# Changing a nanobody against Phage XkdN-like protein

The target is Phage XkdN-like protein: MDNKKEMVTIEDILRRKEYFAKKSEETKQLYIPSLDGNIEISKPDRMLCLDAIEMEDAVEGDKYFVYEIVKSPNLKSEKLHAEFGCKDNPLDIVDVLKDNPLDIVDVLFEAGEITDIVKIATKFAGFGVVEEIEDLKN

The starting nanobody, numbered sequentially: QVQLVESGGGLVQAGGSLRLSCAASGISVSEMVAAWYRQDPGKQRALVARITVRGRLKYDDSVKGRFTISRDNAKNTVHLQMNSLKPEDTAVYYCNARGLPAPLAYWGQGTQVTVSS

Predicted starting complex, target first:
């Protein structure tokens, strides 16, 4: 019923110009049971997605993805890393080889929560949401 | 749902060649990190070759110059060309994929490669 949509026009796009200028800054809040509270994630871009899946270790890729998209709380906080014994250099790997700062993700989140955050974030970025129009013959 | 189906294994004489194929469904080979792993009896799977979405290649040292991983986007398949085969290449070979929308690893059921002296 609501699958029937009209063709998008240039004027339809221009009426929403400000939305399109800002959509990359959009965030989403997620309830995290192990934290009994909400976090805020950014919309991942294609380059972040590629960097995460191209890491040799898929588990590290998922942790890297979460580490980069969570904006609140700040997972890169020096105070946070000092308190949990993680190295305090975030993944600025272009600078120095470091112990694994991504371990903060394992400290704060259950393994299943990490997986769920990745799935929600990739859907938030538009993966798996485009539909082909069904053939209407019959 | 992602499925990976390997083919092309078999018995071959040392010095011969085989071409392994991995037919993918539910995921585009152009949007995935694809790899071939081998498993020897009683051992963990070991990386043989990998190709990233952006086309970067990695090979185990023992196969460099002899094996080539590639993608065929039109047929949605990944290949491993295995040349100059040696008895020590004998193993079960598995296709592996990682990609979006869910960065989960997917595995094929494996194909046996046996290289006789």
């Amino acid at each position: 019923m609501d699958n029937k949509k009209e063709m998008v026009t240039i004027e339809d796009i221009l009426r929403r110009k400000e939305y399109f200028a800002k959509k990359s800054e959009e965030t989403k809040q997620l309830y995290i049971p192990s934290l009994d509270g909400n976090i805020e994630i950014s919309k991942p871009d294609r380059m972040l997605c590629l960097d995460a899946i191209e890491m040799e270790d898929a588990v590290e890729g998922d942790k890297y993805f979460v580490y980069e998209i969570v904006k609140s709380p700040n997972l890169k906080s020096e105070k946070l890393h000092a308190e949990f014994g993680c190295k305090d250099n975030p993944l600025d790997i272009v600078d120095v080889l470091k112990d694994n700062p991504l371990d903060i993700v394992d400290v704060l989140f259950e393994a299943g929560e990490i997986t769920d955050i990745v799935k929600i974030a990739t859907k938030f970025a538009g993966f798996g949401v485009v539909e082909e129009i069904e053939d209407l013959k019959n | 749902q992602v499925q990976l189906v390997e083919s092309g294994g078999g018995l071959v004489q040392a010095g011969g060649s085989l071409r392994l194929s991995c037919a993918a469904s539910g995921i585009s080979v152009s949007e995935m990190v694809a790899a071939w792993y081998r498993q020897d009896p009683g051992k963990q799977r070991a990386l043989v070759a990998r190709i990233t979405v952006r086309g970067r290649l990695k090979y185990d040292d023992s196969v460099k110059g002899r094996f080539t991983i590639s993608r065929d986007n039109a047929k949605n398949t990944v290949h491993l060309q295995m040349n100059s085969l040696k008895p020590e290449d004998t193993a079960v070979y598995y296709c592996n994929a990682r990609g979006l929308p869910a960065p989960l690893a997917y595995w094929g059921q494996g194909t046996q490669v046996t290289v006789s002296s």

All structures and binding effects described here are predicted by computation, and none is measured in a laboratory.

## Around the target's I53 and E54

How would you characterise the impact of V33I/R50Y/P101L on the bound state?

It is predicted to be greatly destabilised, so the starting design stays. There, the binder's V33 rests against target I53 and E54, its R50 against target E56, and its P101 against target F127. The variant cannot be placed reliably on the target, leaving no new contacts to show which change is responsible.

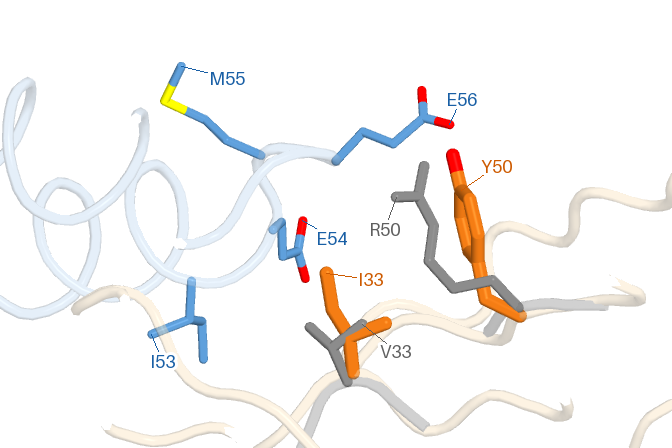
R50Y and V33I are overlaid on the earlier pose near target I53, E54 and E56, with old side chains gray, new ones orange and target residues blue. In every panel, a dashed line is a polar contact in that particular model; the text counts only contacts that most of the models share.

Is V53P likely to make the binder stickier toward the target?

Yes, it is predicted to be stickier, and this becomes the best design so far. In CDR2, valine touches target L50 and makes a backbone hydrogen bond to target E54. Proline, which has no backbone NH, gives up that bond but nestles against target L50, I53 and E54. The pose shifts: among other differences, binder L100 leaves target F127 and gains A52 and F65. A stiffer loop may seat the binder better on this helix.

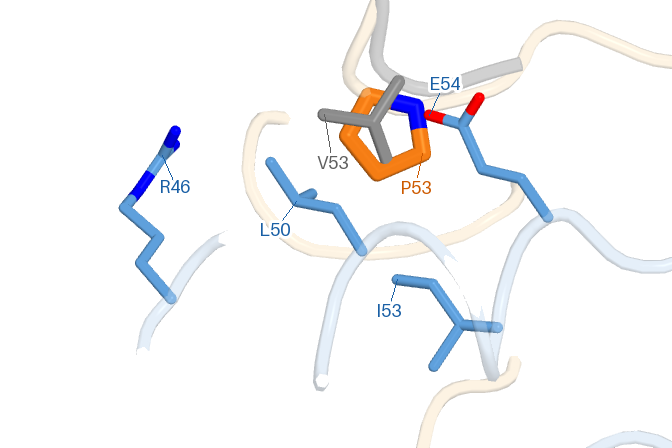
V53P is shown beside target L50, I53 and E54.

## Across the binding loops

Does E31L/P103T favour binding or disfavour it?

The prediction favours it, and both changes carry forward. The binder's CDR1 position 31 only grazes target I53, before and after. In CDR3, P103 brushes target D62 and T115, while threonine brushes just T115. Binder R56 also loses its salt bridge to target E54, so the contacts do not explain the gain.

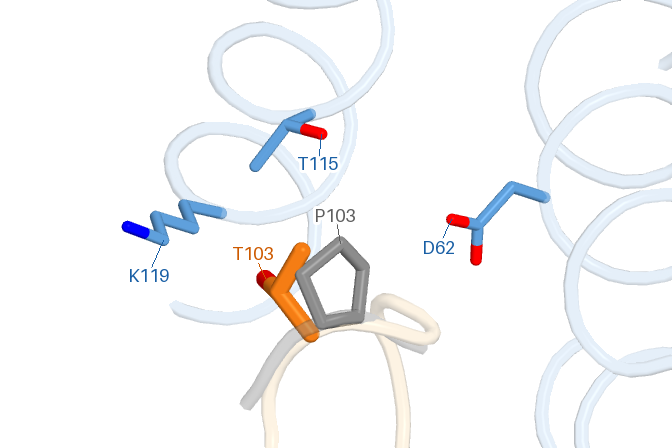
P103T is shown near target D62, T115 and K119.

Would you keep the R54E/R56E variant or drop it?

Drop it; predicted binding suffers. The binder's R54, in CDR2, forms salt bridges with target D51 and E54. Glutamate loses both and sets a negative charge beside target E54, probably causing repulsion. Binder position 56 goes from a glancing touch on that same residue to no lasting contact.

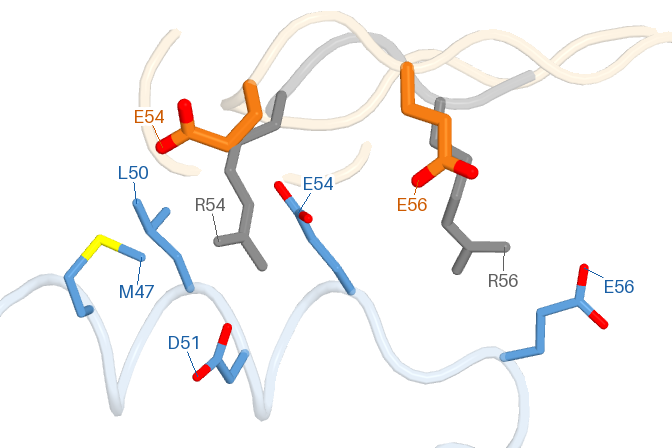
R54E and R56E are shown with target L50, D51, E54 and E56.

After L100S/P101F/T103E, does the binder bind the target more or less avidly?

Far less avidly, the model suggests. In the best design so far, CDR3's L100 sits among target C49, A52, I53, F65 and T122, its P101 lies against target T115, V118 and K119, and its T103 skims T115. The variant has no dependable binding position. Small, polar serine plausibly suits the greasy patch poorly, but its effect cannot be separated from the others.

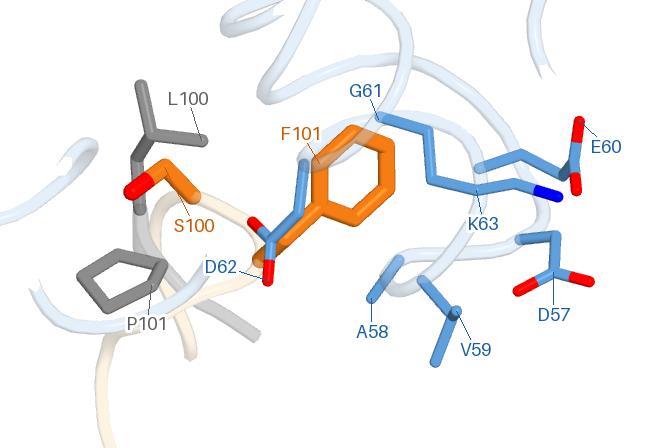
L100S and P101F are overlaid on the earlier pose, with target D57 through K63 drawn.

What does V29L/V33T/A105N do to the bound state?

The modelled bound state is stabilised, and all three changes are kept. In CDR1, V33 leans on target I53, whereas threonine, similar in size but bearing a hydroxyl, hydrogen-bonds to that residue's backbone. Binder positions 29 and 105 make no persistent contact in either form.

Elsewhere, binder L31 gains target F127, binder A102 gains target V59, and binder R98 moves its hydrogen bond from the backbone of target I53 to that of E56. Threonine's new bond may contribute, though no variant tests it alone.

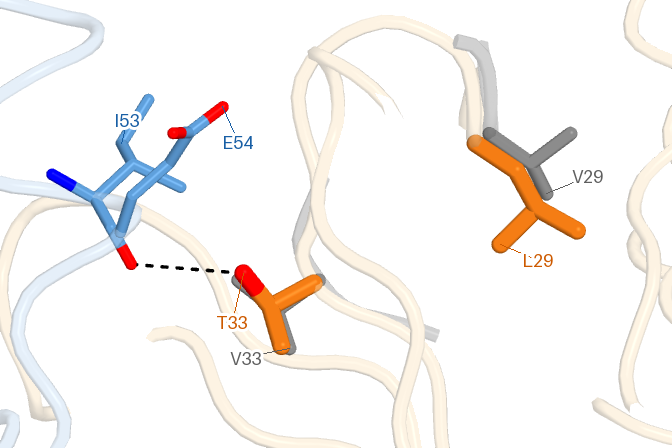
V33T and V29L are shown with target I53 and E54.

## The target's acidic and hydrophobic patches

Is R54L/L100V/P101E likely to make the binder stickier?

No, it is expected to be much less sticky, and no trustworthy complex emerges. Leucine cannot reproduce binder R54's salt bridges to target D51 and E54. Valine has less reach than L100 toward target F65, and glutamate puts a charge where P101 meets target T115, V118 and K119. Any of these could contribute.

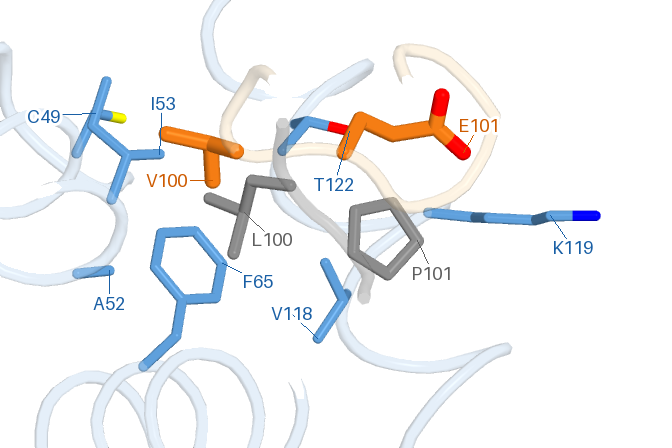
L100V and P101E are shown among target C49, I53, F65, V118 and K119.

Does R54Q/G99A/L100I favour binding or disfavour it?

It strongly disfavours predicted binding. Glutamine at binder position 54 still touches target L50 and hydrogen-bonds to target E54, but both salt bridges disappear. In CDR3, alanine presses on target I53, which glycine hardly reaches, while isoleucine keeps most of leucine's neighbours but loses target C49. The missing charge is a plausible cause, perhaps together with the altered branching at position 100.

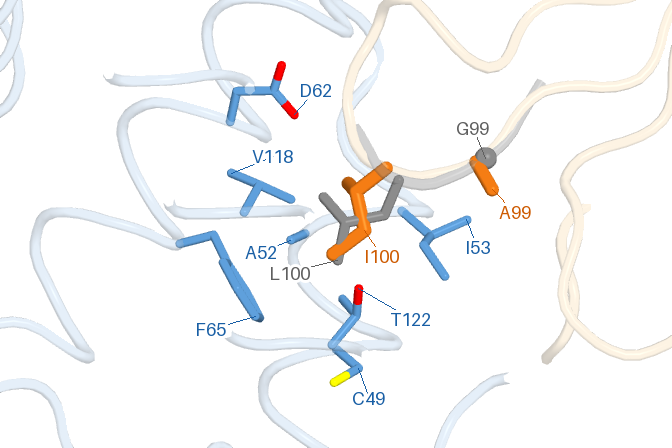
L100I and G99A are shown with target C49, A52, I53 and F65.

Would you keep the T52H/P101I variant?

Drop it; computed binding suffers badly. In CDR2, T52 touches and hydrogen-bonds to target E54, while binder P101 lies along the target helix bearing T115, V118 and K119. Bulkier replacements may fit poorly, but the variant's placement is too uncertain to tell.

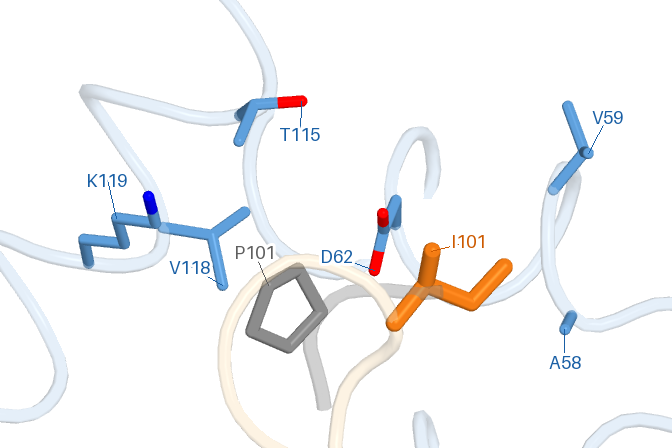
P101I is shown near target D62, T115, V118 and K119.

After L31K/R54N, does the binder hold on more or less avidly?

Much less avidly, by prediction, with no reliable bound arrangement. Lysine brings a charge to where binder L31 meets the aromatic ring of target F127. Asparagine is shorter than binder R54 and lacks its charge for pairing with target D51 and E54. Either mismatch could matter.

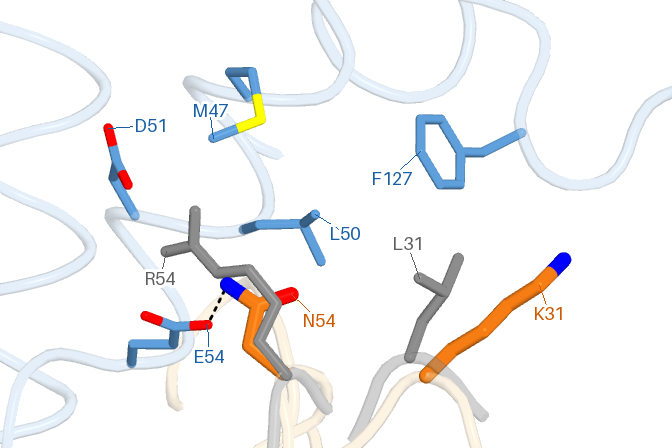
R54N and L31K are shown with target D51, E54 and F127.

## Along the target from I53 to D62

How does T52I/P53V/A102P affect the bound state?

It is greatly destabilised in the model. Isoleucine at binder position 52 still touches target E54 but cannot make threonine's hydrogen bond. Valine at 53 regains its backbone bond to target E54 and loses target I53. In CDR3, A102 contacts target A58 and V59 and bonds through its backbone to D62; proline touches target A52, A58, G61 and D62 without that bond. Binder T103 picks up contacts with target A58, V59 and D62, apparently without making up for the losses.

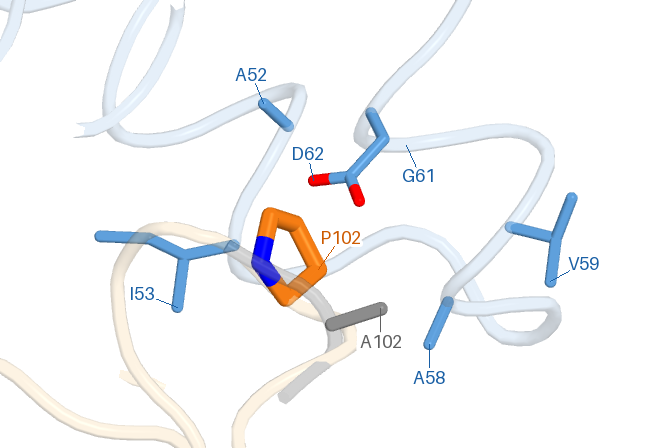
A102P is shown beside target A58, V59, G61 and D62.

Is T33L/R98K likely to make the binder stickier?

No, it is predicted to be less sticky. Binder T33 hydrogen-bonds to the backbone of target I53, while CDR3's R98 bonds to the backbone of target M55 and E56 and rests on A58. Both replacements merely graze target I53. Leucine has no hydroxyl and lysine lacks arginine's broad hydrogen-bonding head, so the lost bonds are a likely explanation.

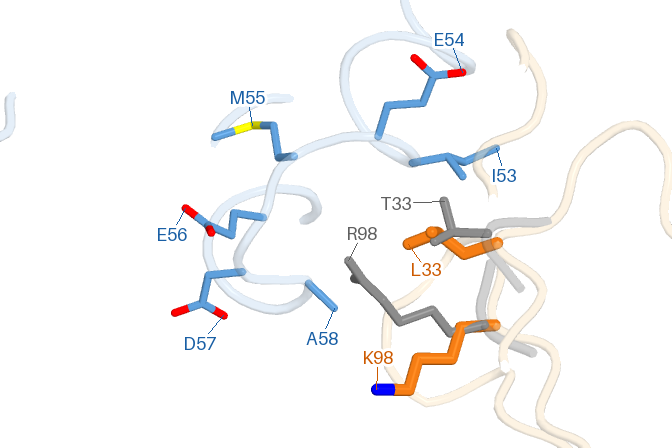
R98K and T33L are shown along target I53 through A58.

## Binder position 54 and the other loops

Does L31I/R54K favour binding or disfavour it?

The prediction disfavours it. Isoleucine preserves the binder's contact with target F127. Lysine retains the salt bridge to target D51 but loses the one to E54 and the contact with L50, and binder P53 slips off target E54. Positive charge alone seems insufficient, perhaps because arginine's forked tip spans both acids better.

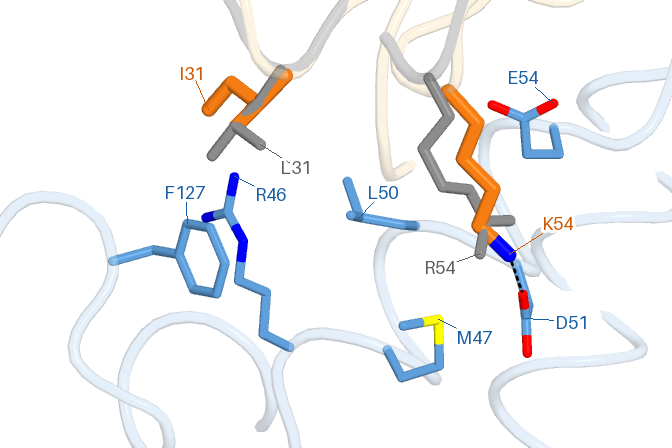
R54K and L31I are shown with target L50, D51, E54 and F127.

Would you keep the R54W variant or drop it?

Drop it; modelled binding falls sharply. Tryptophan lies against target M47, L50 and E54 and hydrogen-bonds to D51, but forms neither of arginine's salt bridges. Binder P53 again loses target E54. This single change isolates position 54 and suggests that a large aromatic surface cannot replace arginine's fit to the acidic pair.

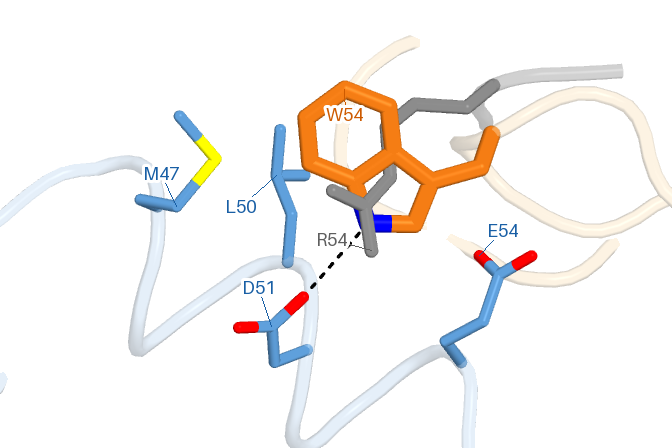
R54W is shown beside target M47, L50, D51 and E54.

After T33I/R54M/G99Y, is binding more or less avid?

It is computed to be far less avid. Isoleucine trades binder T33's hydrogen bond for simple contact with target I53, and methionine loses binder R54's salt bridges and its hold on target L50. Tyrosine reaches target I53 and F127, but binder L31 loses F127 and binder R98 loses its bond to target E56. The added nonpolar contact seems not to repay these losses.

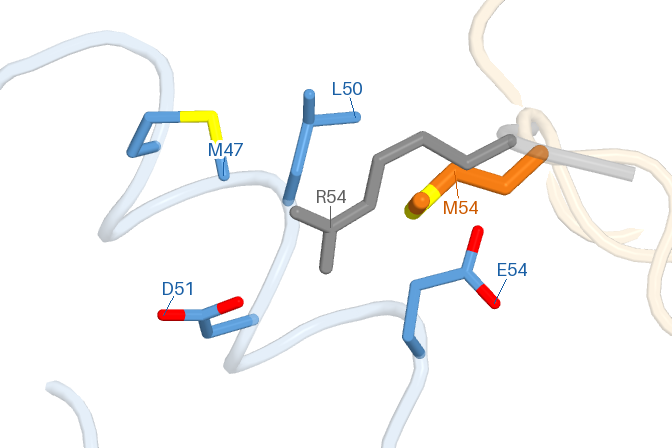
R54M is shown with target M47, L50, D51 and E54.

## The whole interface

The best design overall carries V29L/E31L/V33T/V53P/P103T/A105N. It is predicted to bind far better than the start, with a confidently modelled interface.

Its sequence is: QVQLVESGGGLVQAGGSLRLSCAASGISLSLMTAAWYRQDPGKQRALVARITPRGRLKYDDSVKGRFTISRDNAKNTVHLQMNSLKPEDTAVYYCNARGLPATLNYWGQGTQVTVSS

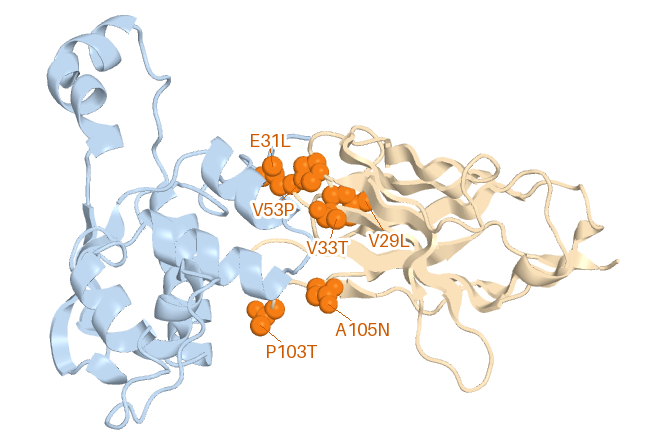
The final complex shows the target in pale blue and the binder in pale orange, with side chains that differ from the start as orange spheres.

What does this target want from a binder?

In CDR2, the predictions favour arginine at 54 to bridge target D51 and E54, proline at 53 against target L50 and I53, and a hydrogen-bonding threonine at 52. Binder R56 adds a salt bridge to target E54, while binder R50 and K58 pair with target E56.

Elsewhere the evidence comes from combined changes and is less certain. The predictions favour leucine at 100 in the hydrophobic patch around target I53 and F65, followed by compact P101 and A102. They also favour binder T33 and R98 for bonding to the target's backbone, and a nonpolar residue at 31 beside target F127.

They argue against replacing binder R54, even with lysine, against putting acids opposite the target's acids, and against reshaping binder positions 99 to 102 or exchanging hydrogen bonds for nonpolar bulk.